# Designing a minibinder against a bacterial PIN domain protein

How does a small helical protein grip a surface that is both greasy and negatively charged? This site on a bacterial PIN domain-containing protein mixes leucine, isoleucine and valine with glutamate and aspartate. Covering nonpolar groups is generally favorable, but covering a carboxylate without giving it a partner is costly.

Target sequence: MTDYVLDASAVLAVIQEEPGAERIEAHLDTGCISAVNLAEVVGKLQDRGLGDNEIDELIALLDLDTRILDKDGAVFMGKLRQSTKVAGLSLGDRACLALAHSLGATAITMDRAWKDLEIGVAIEVAR

Starting binder, 64 residues: MARRSPSRDRLMERVAELYRDAESDPEELEGIESLMRFLGRRVAKLDGEDVDAVRRRFQKLVAQ

Co-folded model of the target and the binder:
Amino acid sequence: MTDYVLDASAVLAVIQEEPGAERIEAHLDTGCISAVNLAEVVGKLQDRGLGDNEIDELIALLDLDTRILDKDGAVFMGKLRQSTKVAGLSLGDRACLALAHSLGATAITMDRAWKDLEIGVAIEVAR
Amino acid sequence: MARRSPSRDRLMERVAELYRDAESDPEELEGIESLMRFLGRRVAKLDGEDVDAVRRRFQKLVAQ
């Protein structure tokens, strides 16, 4: 049973010990992440100066249950653009929401722009 | 302690290097320190190590 889907900001907040991240860290072991959002995390780790081998090891240490984006998810994700574009959500943000929708799970983010979205997905803003 | 991975040792060494190479930038140092604390907790949990032992290993690497 998977109750939570973490976006990239949530995972990075745990790594960076941002305020509110303490509520998220326990979900690293029981939640999941879209492969699209994992790619965003990897990019941020590159920005910090980690090389490929260090990134591979950090991703292994995170041990996140990572879910692929299938055709149905991609179509739903694309359909979310109209209802989420004004709030400034990215393509990766919509991938997180699509996964949460498919699982009936709560999406966890640090981004307050998600707070008032009415898109049929439960959302927790941990900041 | 059961298993220490050479790749984990290399990750810790790289992070310690980033800390030593961060000059006087307090925001960069704080970000690296947070990463070190997170890694300490995660390595200890997954490898069955004492968190304080992992932290002491980081401290030694930083001091080099």
């Amino acid at each position: 049973m998977t109750d939570y889907v973490l976006d990239a900001s949530a995972v990075l907040a745990v790594i960076q010990e941002e305020p509110g991240a303490e509520r998220i860290e326990a979900h690293l072991d029981t939640g999941c992440i879209s492969a699209v959002n994992l790619a965003e995390v990897v990019g941020k780790l590159q920005d910090r100066g980690l090389g490929d081998n260090e990134i591979d090891e950090l991703i292994a240490l995170l041990d996140l249950d990572t879910r692929i984006l299938d055709k149905d998810g991609a179509v739903f994700m694309g359909k979310l653009r109209q209802s989420t574009k004004v709030a400034g959500l990215s393509l990766g943000d919509r991938a997180c929401l699509a996964l949460a929708h498919s699982l009936g799970a709560t999406a966890i983010t640090m981004d307050r722009a998600w707070k008032d979205l009415e898109i049929g997905v439960a959302i927790e803003v941990a900041r | 302690m059961a298993r220490r991975s050479p790749s984990r040792d290399r990750l810790m060494e790289r992070v310690a290097e980033l800390y030593r190479d961060a000059e006087s930038d307090p925001e960069e140092l704080e970000g690296i320190e947070s990463l070190m604390r997170f890694l300490g907790r995660r390595v200890a949990k997954l490898d069955g190590e004492d968190v304080d032992a992992v932290r002491r290993r980081f401290q030694k690497l930083v001091a080099q």

All structures and outcomes here are computed, not measured, with a model's interface score judging each change. Every step mutates the binder and is compared with the current lead, the best design so far.

## Step 1: leucine 11 to phenylalanine, glutamate 28 to tryptophan, phenylalanine 38 to tyrosine

In the binder's first helix, Leu11 rests against target Glu54, Glu57 and Leu58. In its second, Glu28 grazes target Arg48, and Phe38 covers target Val14, Ile15, Leu28 and Leu62.

Predicted binding is far weaker, and the model finds no reliable placement. Added bulk or a buried hydroxyl may be responsible, but the three mutations cannot be separated.

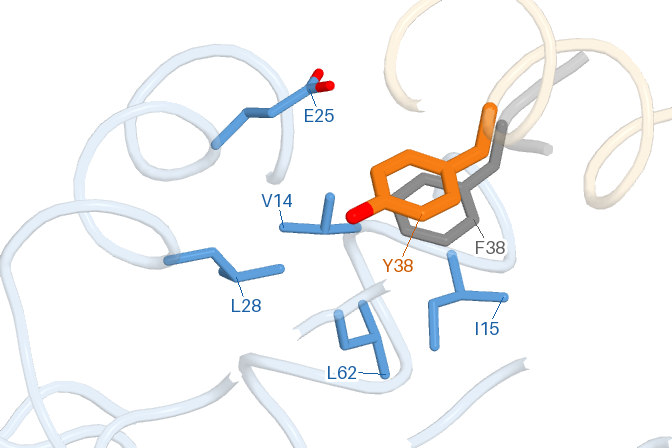
Phenylalanine 38 to tyrosine near target Val14, Ile15, Leu28 and Leu62, with the old side chain gray, the new one orange and target residues blue. In every panel, a dashed line is a polar contact in that particular model; a bond that most other predictions lack is treated as absent in the text.

## Step 2: leucine 11 to arginine

Only Leu11 changes, where it meets target Leu58 and the flanking glutamates.

Computed binding goes down sharply, with no dependable docking. Nearby acids might seem to invite arginine, but this position probably needs a compact nonpolar group against target Leu58.

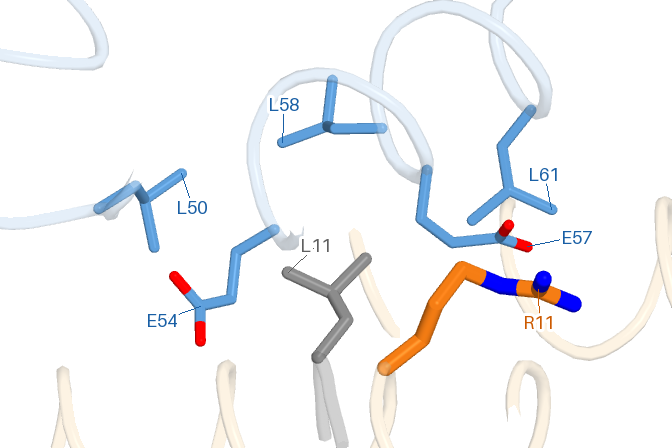
Leucine 11 to arginine, overlaid on the earlier pose, with target Glu54, Glu57 and Leu58.

## Step 3: arginine 8 to phenylalanine, phenylalanine 38 to methionine

Binder Arg8 forms a salt bridge with target Glu57 and leans on target Leu61. Phe38 occupies the nonpolar patch.

This variant is a much poorer predicted binder. Phe8 keeps target Leu61 but cannot pair with an acid, and Met38 no longer reaches target Leu28. Neighboring contacts shift too. Lost charge pairing and thinner packing could both contribute.

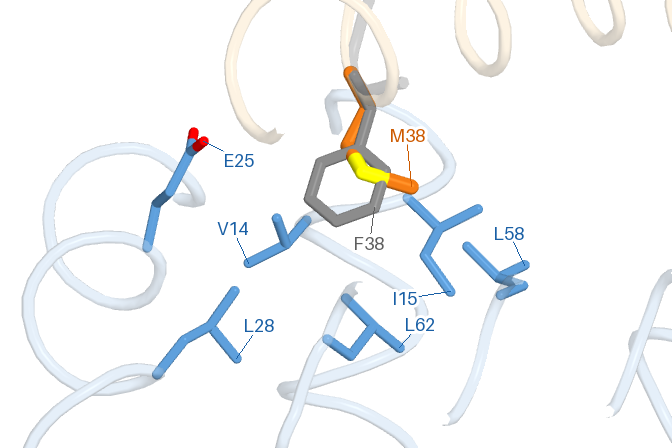
Phenylalanine 38 to methionine among target Val14, Ile15, Leu28 and Leu62.

## Step 4: leucine 11 to glutamine, leucine 18 to methionine, leucine 35 to valine

Binder Leu11 lies on target Leu58, Leu18 meets target Gly49, and Leu35 brushes target Ile15, Arg48 and Leu58.

The result is far inferior by the score, and its placement is uncertain. A polar residue at 11 is a plausible cause, given step 2, though it is not isolated here.

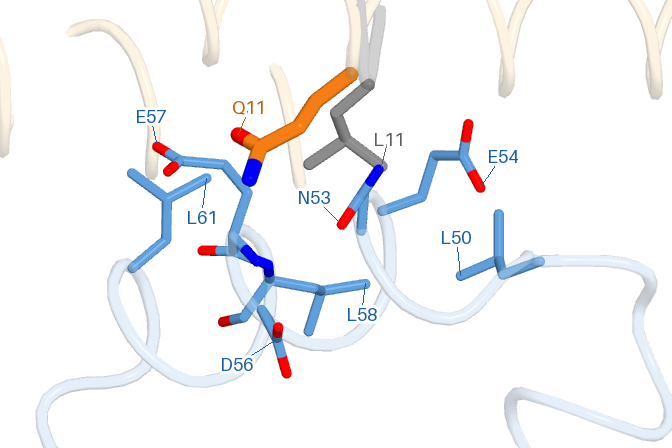
Leucine 11 to glutamine, superimposed on the earlier pose, beside target Glu54, Glu57 and Leu58.

## Step 5: arginine 41 to alanine, leucine 46 to histidine

Binder Arg41 pairs with target Glu17 and Glu25, while Leu46 touches target Leu61.

Predicted binding is weaker. His46 still meets target Leu61, but Ala41 makes no lasting contact, and Phe38 slips off target Leu28. The missing salt bridges are the likelier explanation, although histidine may share the blame.

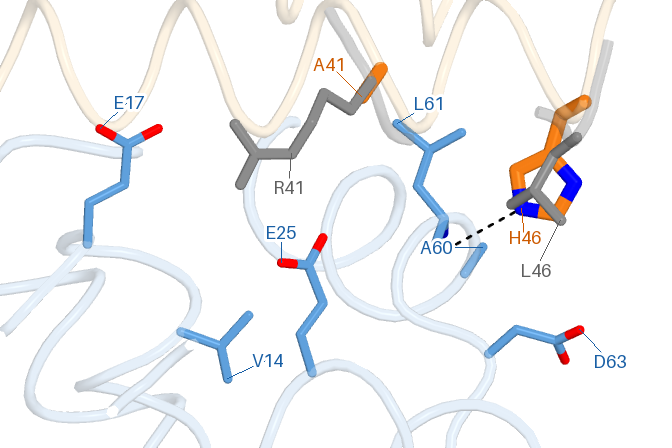
Arginine 41 to alanine and leucine 46 to histidine, with target Glu17, Glu25 and Leu61.

## Step 6: arginine 41 to aspartate

The arginine bridging target Glu17 and Glu25 now becomes an acid.

The variant is expected to be a much weaker binder, and no convincing complex emerges. Aspartate presumably replaces attraction with repulsion, which would explain a larger loss than in the alanine variant.

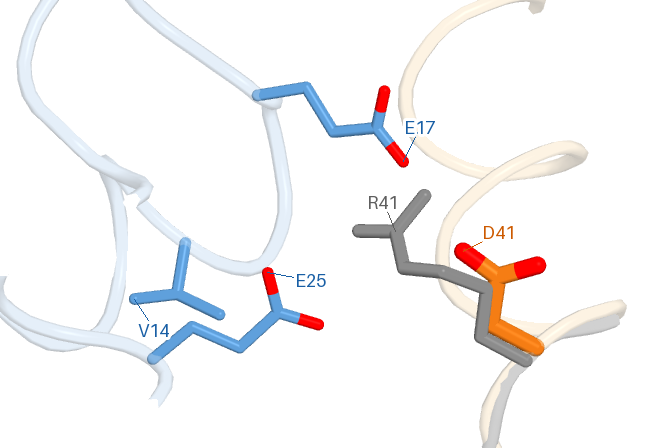
Arginine 41 to aspartate near target Glu17 and Glu25.

## Step 7: leucine 18 to lysine

Binder Leu18 sits against Gly49 in a target loop.

Computed binding hardly moves. Lys18 hydrogen-bonds to that glycine's backbone and touches target Glu54. Meanwhile, binder Ser7 and Arg8 let go of target Glu57, and Arg10 pairs with it instead. Gains and losses may cancel, and the starting design remains the current lead.

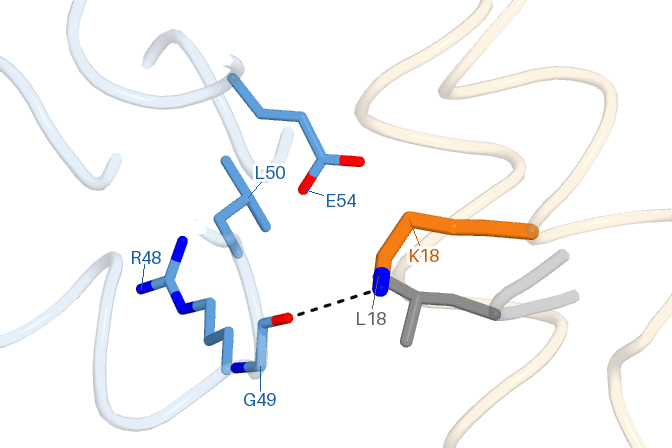
Leucine 18 to lysine beside target Gly49 and Glu54.

## Step 8: isoleucine 32 to valine

Ile32, in the binder's second helix, only skims target Arg48.

Predicted binding is stronger, making this the current lead. Val32 is one methylene smaller and skims the same residue, so the contacts do not explain the gain.

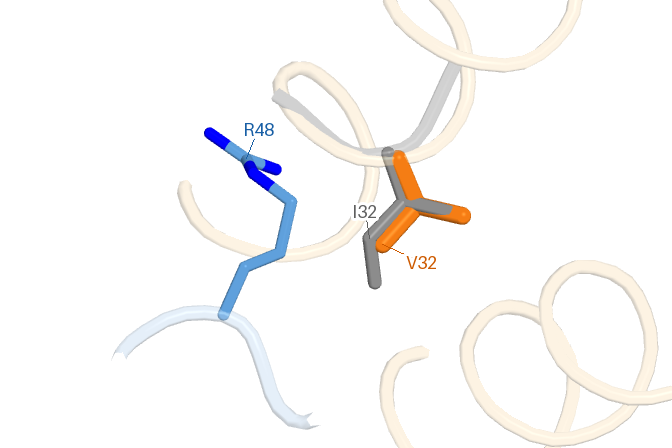
Isoleucine 32 to valine near target Arg48.

## Step 9: arginine 14 to glutamine, arginine 41 to glutamate, arginine 42 to threonine

Binder Arg14 hydrogen-bonds to the backbone of target Gly49 and rests on target Glu54. Arg41 bridges target Glu17 and Glu25. Arg42 pairs with target Asp29 and binds the backbone of target Leu61 and Leu62.

Computed binding falls steeply, leaving no trustworthy pose. Stripping positive charge from a face that meets acids is the likely cause. Glu41 might suffice, as aspartate did, so little follows about positions 14 and 42 individually.

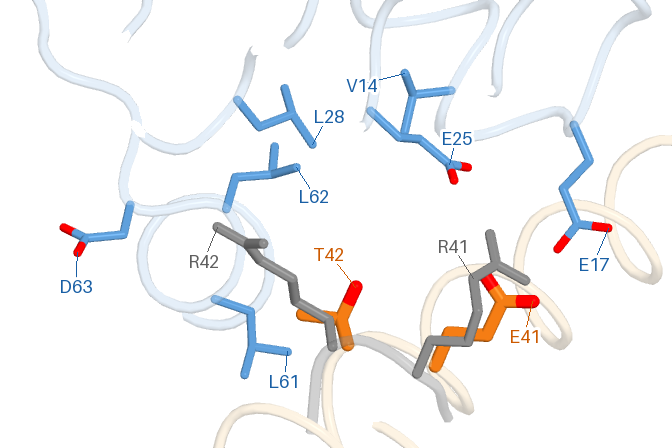
Arginine 41 to glutamate and arginine 42 to threonine, with target Glu17, Glu25, Leu61 and Leu62.

## Step 10: phenylalanine 38 to histidine

Binder Phe38 packs against target Val14, Ile15, Leu28 and Leu62.

By the score, histidine is far inferior, and the model cannot settle on a binding mode. Its smaller, polar ring probably suits this patch poorly. Together with the tyrosine and methionine variants, this suggests that both shape and nonpolar character matter.

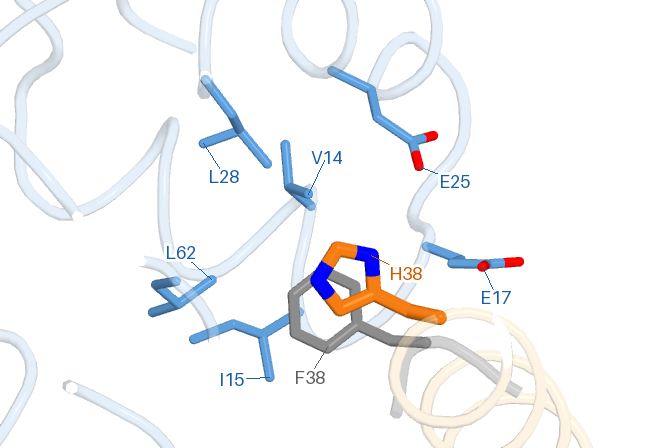
Phenylalanine 38 to histidine facing target Val14, Ile15, Leu28 and Leu62.

## Step 11: serine 7 to valine, arginine 8 to glutamine, leucine 46 to isoleucine

Binder Ser7 hydrogen-bonds to target Glu57, and Arg8 forms a salt bridge with it. Arg8 and Leu46 also touch target Leu61.

This combination is a much poorer predicted binder. Ile46 retains its contact, but Val7 and Gln8 merely rest against target Glu57. Covering that carboxylate while removing its polar partners is probably costly.

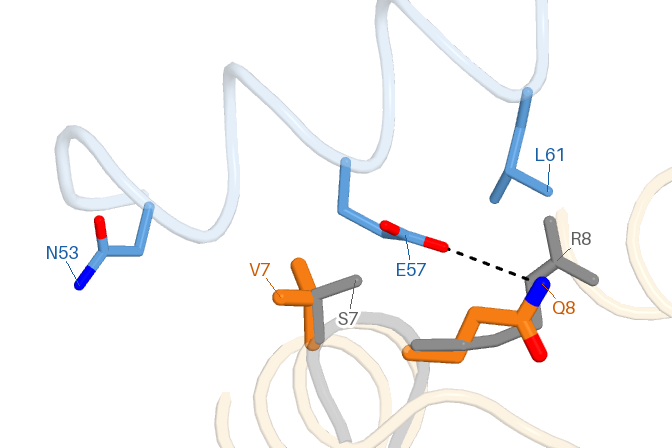
Serine 7 to valine and arginine 8 to glutamine, with target Glu57 and Leu61.

## Step 12: serine 24 to glycine, serine 34 to alanine

Ser24, in a binder loop, has no persistent target contact. Ser34 lies against target Gln16 and Glu17.

Computed binding goes up, and both mutations join Val32 in the current lead. Gly24 stays clear of the target, and Ala34 keeps the same neighbors. Binder Glu28 gains a salt bridge to target Arg48, while Gly31 loses its backbone hydrogen bond there. Alanine may steady the helix, or glycine may ease the turn, but neither is tested alone.

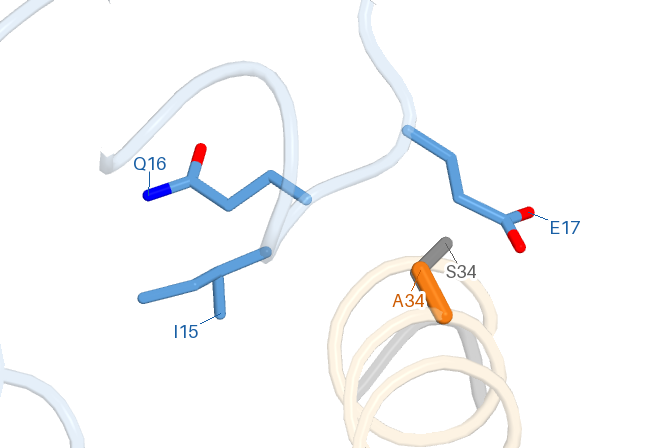
Serine 34 to alanine against target Gln16 and Glu17.

## Step 13: glycine 31 to glutamate, valine 43 to isoleucine, leucine 46 to lysine

Binder Gly31 makes only glancing contact with target Arg48. Val43 and Leu46 both rest on target Leu61.

The variant is expected to be a stronger binder and becomes the current lead. Glu31 meets target Gln16, with a backbone hydrogen bond. Ile43 and Lys46 keep target Leu61 covered, and Lys46 adds a salt bridge to target Asp63. Binder Arg42 gains packing on target leucines, although binder Glu28 loses its salt bridge.

Lysine seems well suited here, offering a hydrocarbon stem to the leucine and a charged tip to the acid. The credit nevertheless belongs to the whole set.

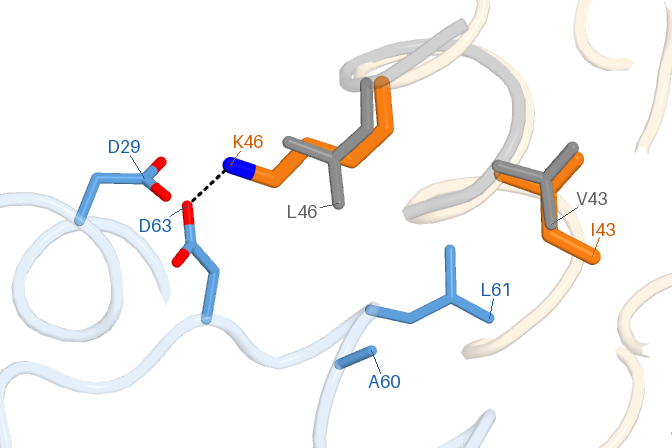
Valine 43 to isoleucine and leucine 46 to lysine, with target Leu61 and Asp63.

## Step 14: arginine 4 to tyrosine

Arg4 lies in a loop near the binder's N-terminus, without a stable target contact.

Predicted binding is essentially unchanged, so the current lead stands. Tyr4 also stays off the target, which probably explains the indifference, though binder Arg8 loses some packing on target Glu57.

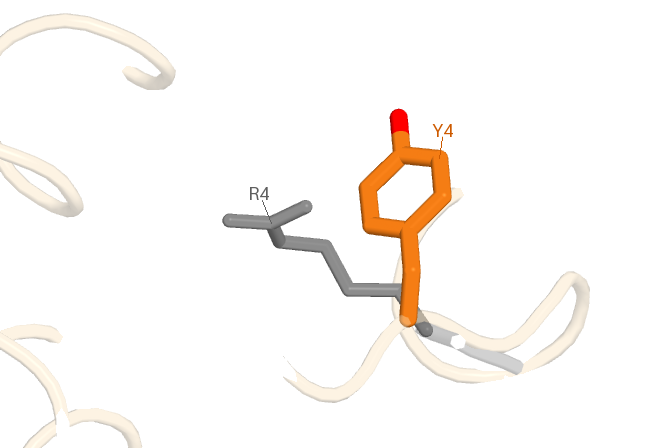
Arginine 4 to tyrosine, with no target residue close enough to draw.

## Step 15: leucine 35 to methionine

Binder Leu35 lightly touches target Ile15, Gln16 and Leu58.

The two designs are about level by the score, and leucine stays. Met35 packs on target Ile15, but one marginal nonpolar fit seems about as useful as the other.

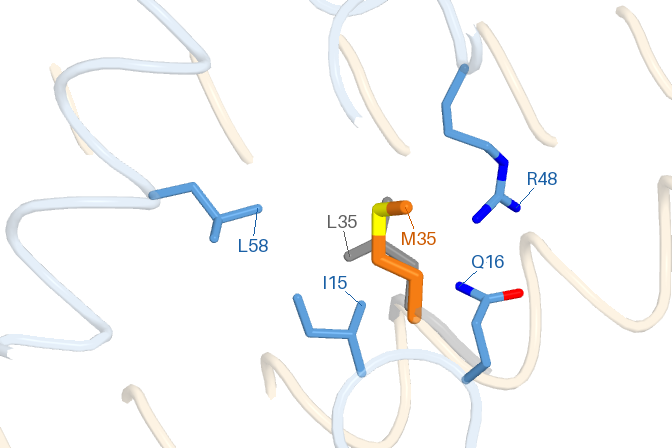
Leucine 35 to methionine near target Ile15, Gln16 and Leu58.

## Step 16: lysine 60 to valine

Lys60, in the binder's third helix, does not engage the target.

Computed binding stays much the same, and the mutation is not kept. Val60 likewise makes no lasting contact, so this position is presumably too remote to matter much.

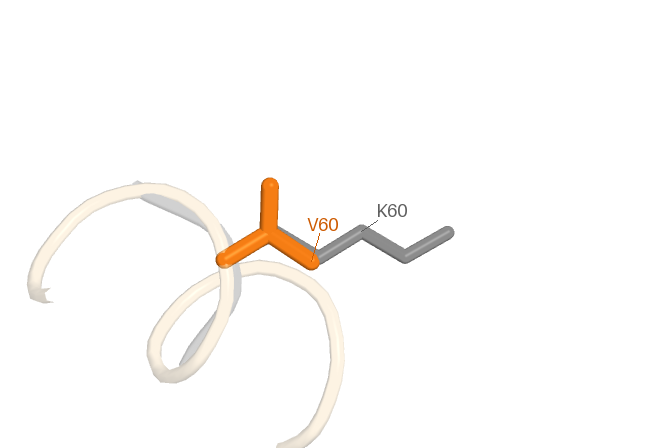
Lysine 60 to valine, with no target residue within drawing range.

## The final design

The best design comes from step 13 and carries Gly24, Glu31, Val32, Ala34, Ile43 and Lys46. Its predicted binding is far stronger than that of the starting binder, and its interface is modelled with confidence.

Final sequence: MARRSPSRDRLMERVAELYRDAEGDPEELEEVEALMRFLGRRIAKKDGEDVDAVRRRFQKLVAQ

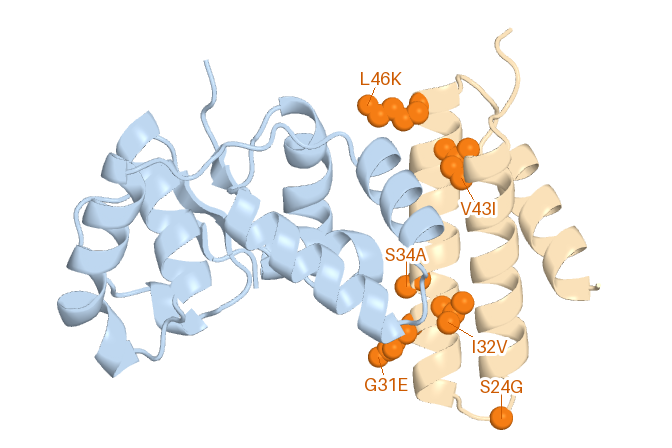
The final complex, with the target pale blue, the binder pale orange and side chains that differ from the start as orange spheres.

## What this target wants

The predictions favor nonpolar anchors surrounded by positive charge. Binder position 38 prefers phenylalanine against target Val14, Ile15, Leu28 and Leu62, and position 11 prefers leucine against target Leu58. Binder Leu39 and Ile43 extend the packing across target Leu58 and Leu61.

Around these anchors, the clearest preference is for binder Arg41 between target Glu17 and Glu25. Grouped mutations also support keeping Ser7 and Arg8 at target Glu57, and a long cationic residue at 46 near target Asp63. Binder Arg14, Arg37, Arg42 and Lys45 complete the modelled polar rim, though their separate contributions are untested. The smaller Val32 is favored for reasons that remain unclear.

The predictions argue against polar replacements for either anchor, an acid at binder position 41, and covering target carboxylates without a polar partner.